# Binding the strand edge of Elongin-B

The surface of Elongin-B covered by this 93-residue minibinder consisted of an exposed β-strand, the end of a neighboring helix and several surrounding loops.

Target sequence: MDVFLMIRRHKTTIFTDAKESTSVYELKRIVEGILKRPPEDQRLYKDDMELEDMQTLGNCGFTNQTARPQSPGTVGLAFRLSDDSFEQLRMEPFSTPPELPDVMKPQDSGSTGNEQAVQ

Starting binder sequence: GTYTHVLPFPAKSEKEEELFLKLWEFLQKNIKGKPSFEEIVELIEEFLKREGVSDKDIEKIIKIIKKNKGKPPSLIDQPPSSDVVIFRLRFNN

Binder strand 2 paired with target residues K11 to F15, and its I86 and R88 reached the target helix at I34. Binder helix 1 ran from target F94, past F15, to F4 and P69.

All structures and binding outcomes here were predicted in silico from a model's scoring of the interface, and none was measured. Each variant was built on and compared with the best design so far, called the working design. Replacements always refer to the binder.

## Helix 1 and strand 2 near target F94

E17→M + D83→H was predicted to improve binding and became the working design. In helix 1, M17 kept the glutamate's contact with target F94 and also reached F15. In strand 2, H83 added target E92 to the aspartate's partners, K11 and F94, and the pose shifted. Removing negative charge beside aromatic rings and a glutamate may have helped, though neither replacement was tested alone.

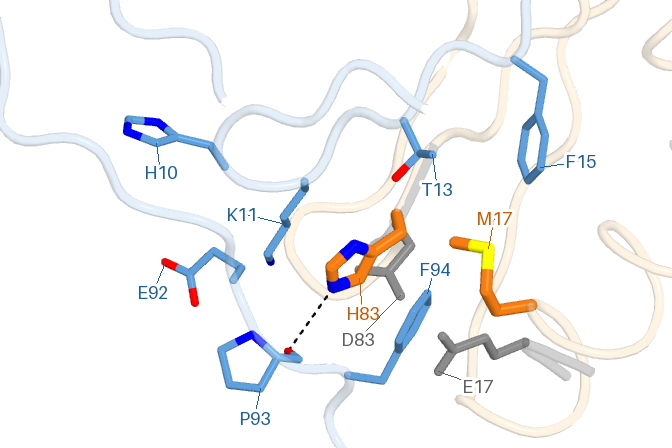
D83→H and E17→M near target K11, F15, E92 and F94, with old side chains gray, new ones orange and target residues blue. Each close-up shows one of several predicted models, with close polar atoms joined by dashes; the text goes by what most predictions agree on, which may be fewer bonds.

With M17→L + H83→E, computed binding went down sharply. L17 touched the same target rings as methionine. E83 gained a hydrogen bond to the backbone of target S95 but lost E92, so restoring an acid here may have been the larger problem.

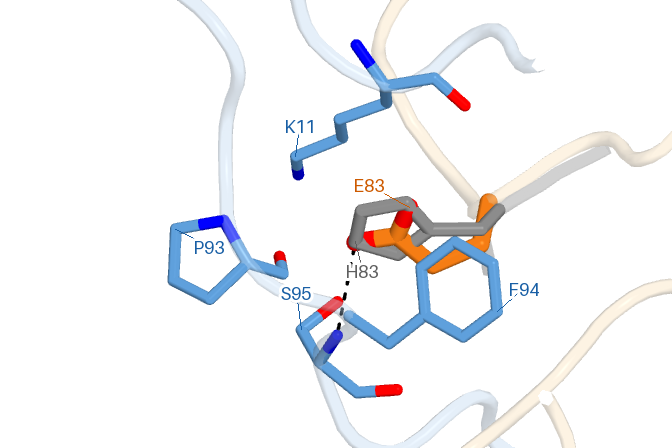
H83→E near target K11, F94 and S95, with the old binder laid onto the new pose.

W24→I + I86→H was inferior by the score. In helix 1, W24 had spanned target F4, F15, T16 and P69, whereas isoleucine reached only F15. In strand 2, H86 kept its backbone pairing but no longer rested against target I14 and I34. The binder shifted, and the loss of nonpolar contact at either site could have been responsible.

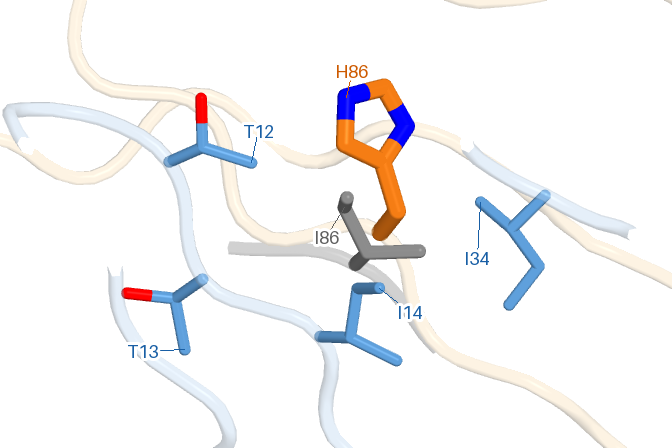
I86→H near target I14 and I34, with the old binder laid onto the new pose.

W24→I + H83→V brought a large predicted loss. I24 again touched only target F15, and V83 kept F94 while giving up K11 and E92. The pose moved, drawing binder Q28 away from target F4 and P69. The smaller side chains probably loosened two separate parts of the interface at once.

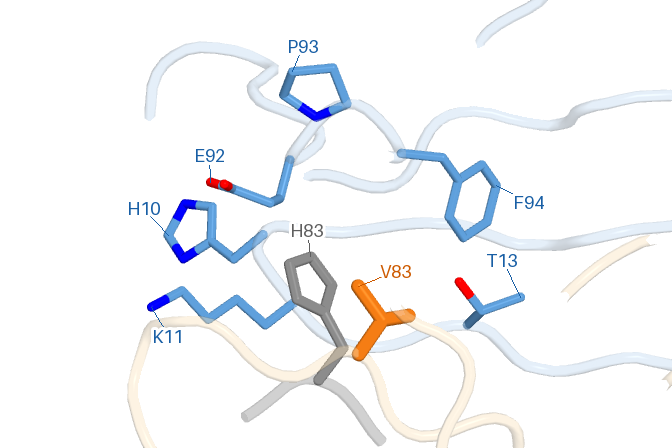
H83→V near target K11, E92 and F94.

## The paired strand and its flanks

I86→M + R88→Y left computed binding about level, and the working design stayed. M86 held target I14 but not I34. Y88 lay against target T16, I30 and I34, as arginine had, without the hydrogen bond to T16 or the salt bridge to D17. Long side chains that covered this surface apparently sufficed, even without the charge.

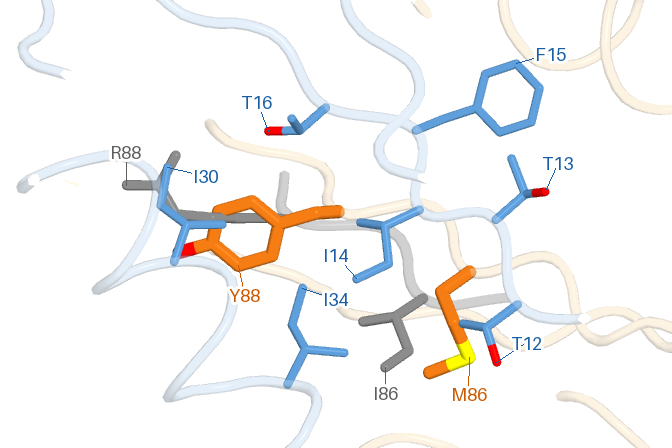
R88→Y and I86→M near target I14, T16, I30 and I34.

The calculation strongly disfavored V85→A + F87→W. Both strand positions still touched target F15, while binder Q28 lost target F4 and P69. The contacts did not fully explain so large a drop, but changing side-chain sizes around F15 may have disturbed the seating of helix 1.

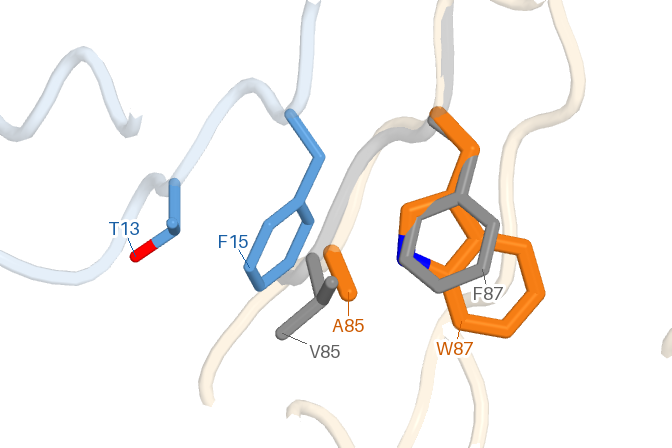
V85→A and F87→W near target T13 and F15.

K12→E + E14→M was predicted to impair binding severely. Loop residue E12 formed new backbone hydrogen bonds with target S95, but M14, in helix 1, only grazed the F94 that glutamate had rested on. In the shifted pose, binder W24 lost target P69 and binder Q28 lost F4. The new bonds seem to have come at the expense of packing farther along the helix.

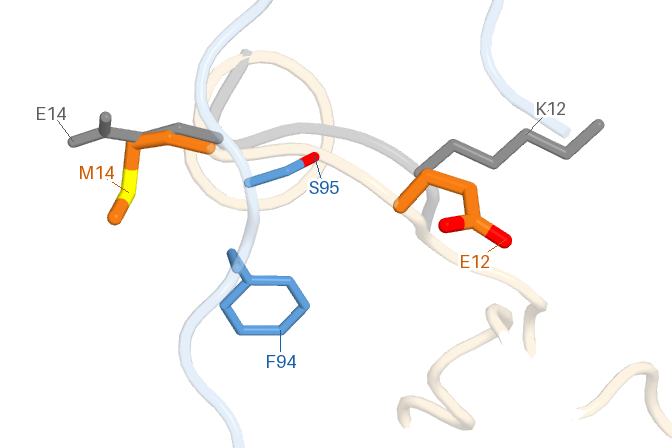
K12→E and E14→M near target F94 and S95, with the old binder laid onto the new pose.

F87→K + R88→K was far inferior by the score. The model could not place this variant confidently, so its contacts could not be interpreted. Lysine at 87 removed a ring that had lain against target F15, a plausible cause, although the accompanying loss of arginine could also have mattered.

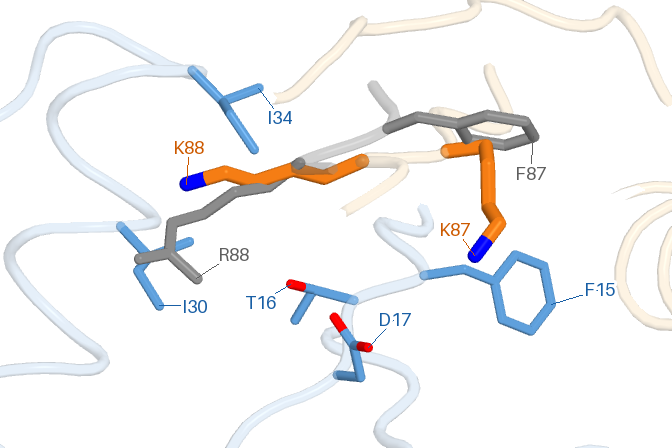
R88→K and F87→K near target F15, T16, D17, I30 and I34.

Computed binding also fell steeply with W24→A + R88→N. Alanine retained only target F15 from the tryptophan's broad footprint. N88 preserved the backbone pairing and the hydrogen bond to target T16, but lost I30 and the salt bridge to D17. Shortening both side chains probably left too much of the target uncovered.

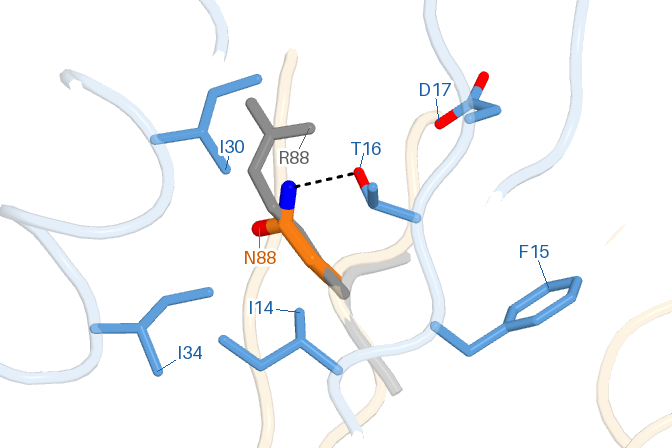
R88→N near target T16, D17, I30 and I34.

E25→A + V84→L gave a predicted gain, and both replacements were carried forward. In helix 1, A25 touched target P69 and Q70 just as glutamate had, and L84 kept the strand's backbone bonds to target K11 and T13. The contacts therefore offered no explanation. Alanine's preference for helices, or the removal of a charge from the interface, might have contributed.

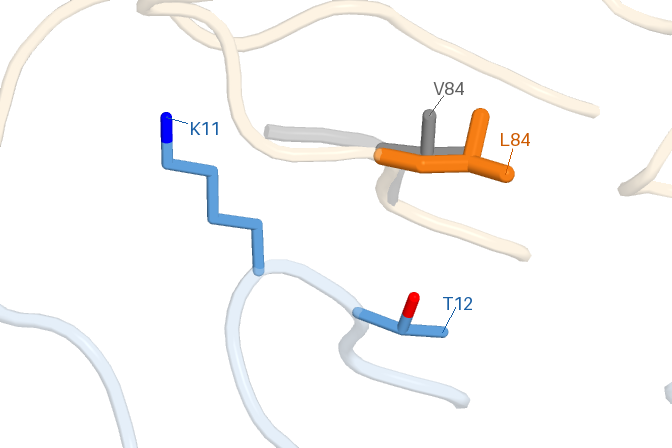
V84→L near target K11 and T12.

S13→E + L21→V was disfavored by the calculation. Loop residue S13 had only brushed target F94, and glutamate made no lasting contact. In helix 1, the shorter V21 kept target F15 and Q70 but lost P72. Binder A11 also left target F94, suggesting a disturbance around the loop as well as thinner packing under the helix.

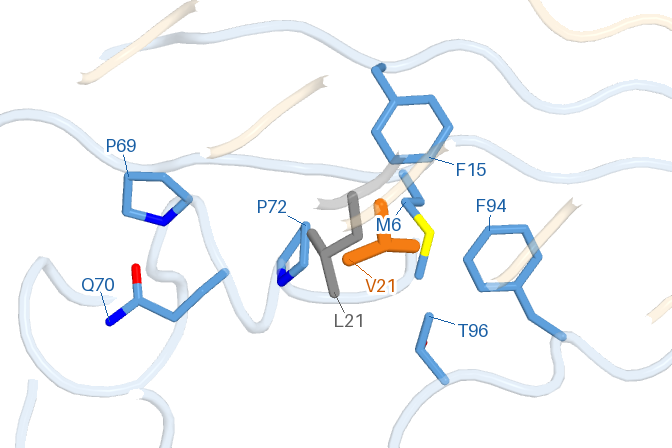
L21→V near target F15, Q70 and P72.

For I86→K + F87→Y, the predicted loss was large. K86 maintained the strand pairing but lost target I14 and I34, nonpolar neighbors poorly suited to a charge. Y87 still touched target F15, although its added hydroxyl may have been hard to accommodate. The salt bridge from binder R88 to target D17 also disappeared.

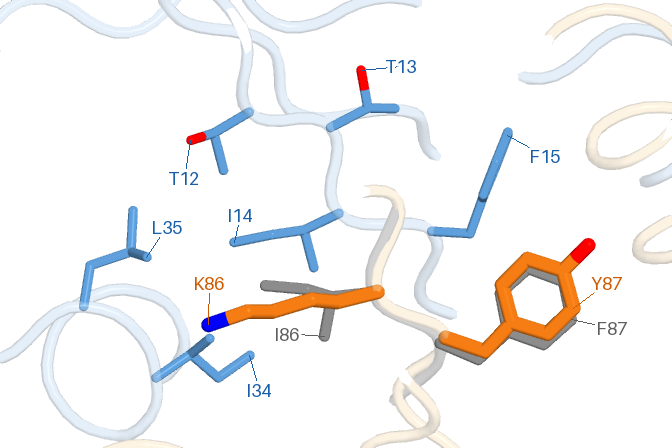
I86→K and F87→Y near target I14, F15 and I34.

## The binder's helices, loops and strand edge

K15→R + I64→F was superior by the score and became the working design. Neither position, in helices 1 and 3 respectively, touched the target consistently before or after. Any benefit was presumably indirect, perhaps through the binder's own fold.

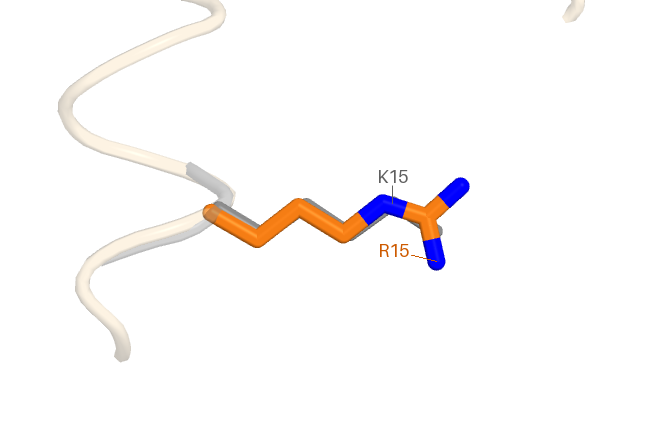
K15→R, with no target residue close enough to be drawn.

E14→D + I86→V made no appreciable difference to computed binding and was not kept. D14 still rested on target F94, though close to the like charge of target E115. V86 lost target I34 but kept I14, as methionine had, suggesting that a nonpolar contact with I14 was the more useful of the two.

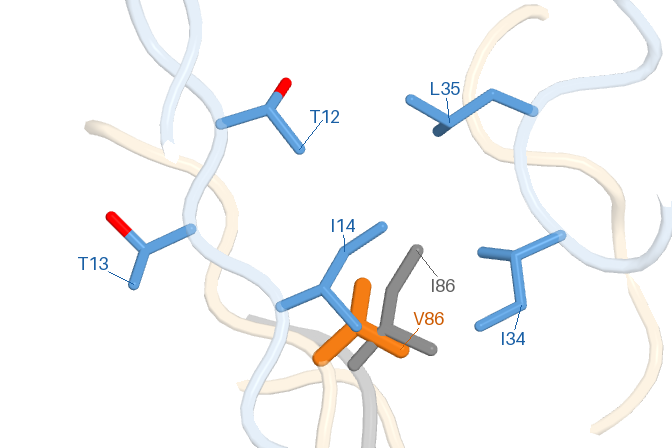
I86→V near target I14 and I34.

K12→Y + H83→D was predicted to impair binding. Y12 found target L100, where lysine had merely skimmed F94. D83 gave up the histidine's packing against target E92 and its hydrogen bond to that residue's backbone, and binder P80 lost its bond to target K11. This again suggested that an acid suited position 83 poorly, although position 12 had changed too.

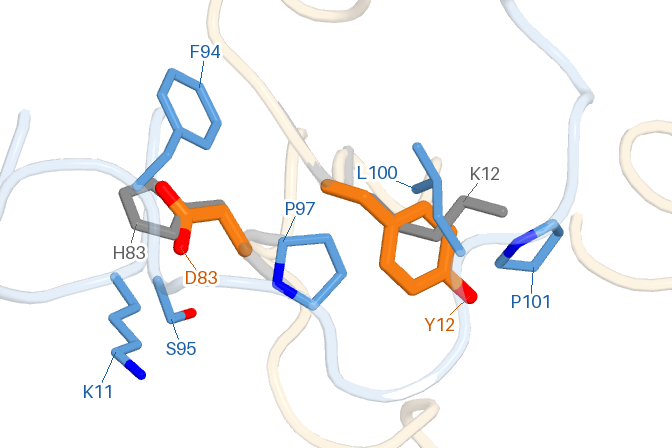
H83→D and K12→Y near target K11, F94 and L100, with the old binder laid onto the new pose.

The calculation rated W24→F + P72→E about equal to the working design, which was retained. F24 kept target F15 and T16 while losing F4 and P69, and loop residue E72 touched target K36 as proline had. A smaller aromatic ring thus seemed able to do much of the tryptophan's work.

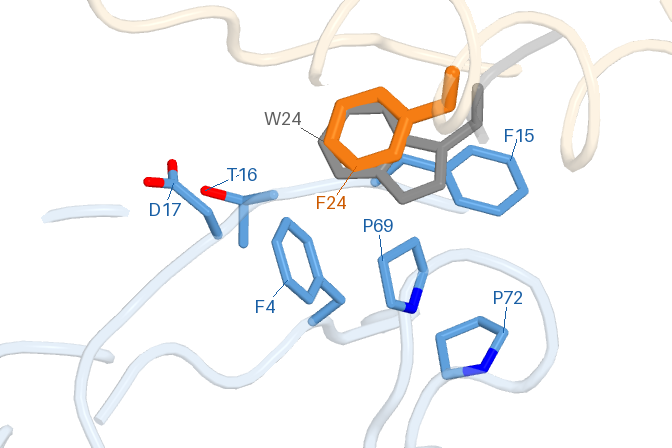
W24→F near target F4, F15, T16 and P69.

L21→V + A25→S produced neither a predicted gain nor a loss, and was set aside. V21 exchanged target P72 for Q70 while keeping F15, and S25 preserved the alanine's contacts with target P69 and Q70. Since valine was tolerated here, the earlier loss with S13→E + L21→V may have owed more to position 13.

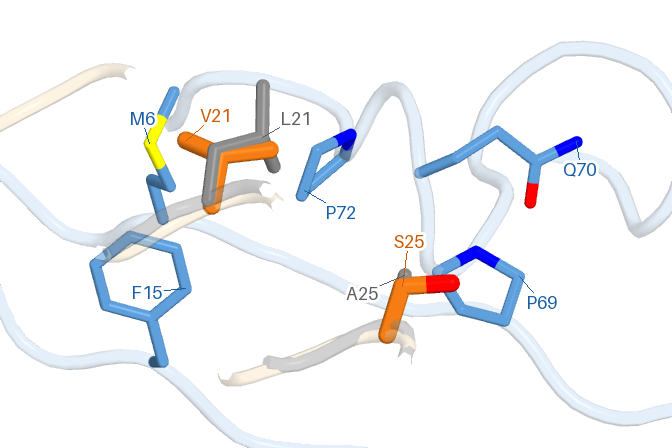
L21→V and A25→S near target F15, P69, Q70 and P72.

Computed binding went down with G1→S + W24→A. The binder's first residue had no stable target contact in either form, and A24 now had none either. The pose shifted, and binder A25 and Q28 lost contacts with the target's F4, P69 and Q70 region. Removing the ring at 24 was the likelier cause.

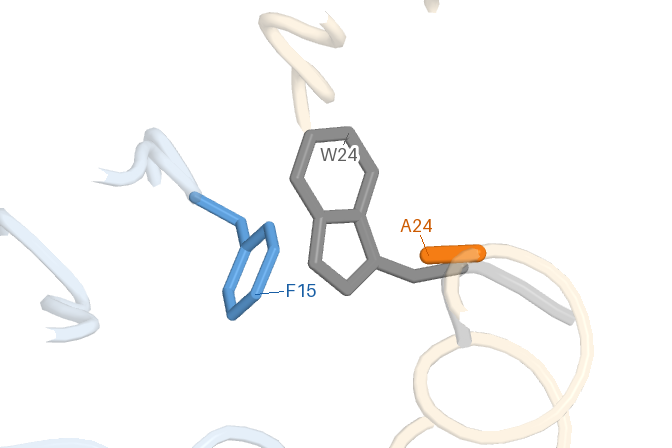
W24→A near target F15, with the old binder laid onto the new pose.

S13→I + R90→H was inferior by the score. I13 made only glancing contact with target F94 and S95. In strand 2, H90 hardly reached target D17, with which arginine had formed a salt bridge. Binder E14 also lost target F94, so the missing charge pair, a disturbed loop or both could explain the result.

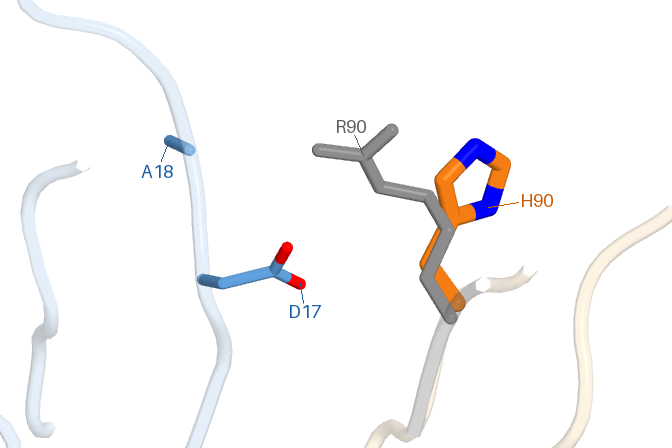
R90→H near target D17 and A18.

## What the Elongin-B surface asks of a binder

The best design combined E17→M + D83→H, E25→A + V84→L and K15→R + I64→F, and its predicted binding was far better than that of the starting design, with a confidently modelled interface.

Final binder sequence: GTYTHVLPFPAKSEREMELFLKLWAFLQKNIKGKPSFEEIVELIEEFLKREGVSDKDIEKIIKFIKKNKGKPPSLIDQPPSSHLVIFRLRFNN

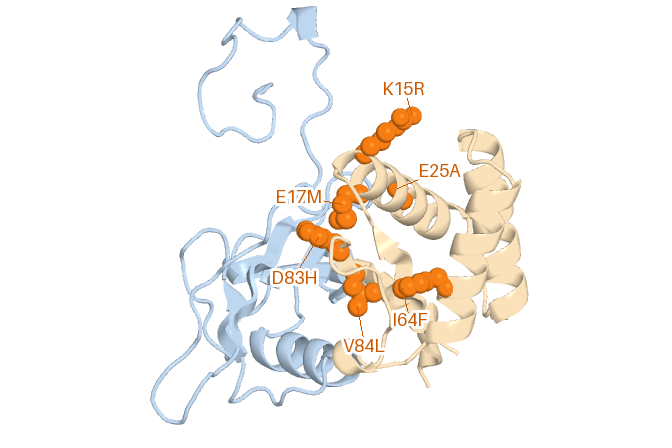
The whole final complex, with the target pale blue, the binder pale orange and side chains that differ from the start as orange spheres.

Because replacements came in pairs, preferences at single positions remained inferences. The predictions favored a strand whose residues 84, 86 and 88 paired with the backbone of target K11, T13 and F15, supported by well-fitted side chains. Position 86 suited a nonpolar residue against target I14: isoleucine, methionine or valine, rather than histidine or lysine. Position 88 suited arginine or tyrosine, large enough to cover target I30 and I34. R90 supplied a salt bridge to target D17.

Around target F15, the predictions favored keeping binder V85 and F87, since every variant that altered 87 lost heavily. They also favored an aromatic ring at 24, tryptophan or phenylalanine, over isoleucine or alanine, with small residues accommodated at 25. Near target F94, the preferred combination was methionine at 17 and histidine at 83, the latter also reaching target E92.

The calculations argued against acids or valine at 83 and against the substitutions tried in the binder loop at 12 and 13. New hydrogen bonds to target S95 repeatedly accompanied predicted losses, so the favored designs were those that preserved the strand pairing together with the nonpolar packing on both sides of it.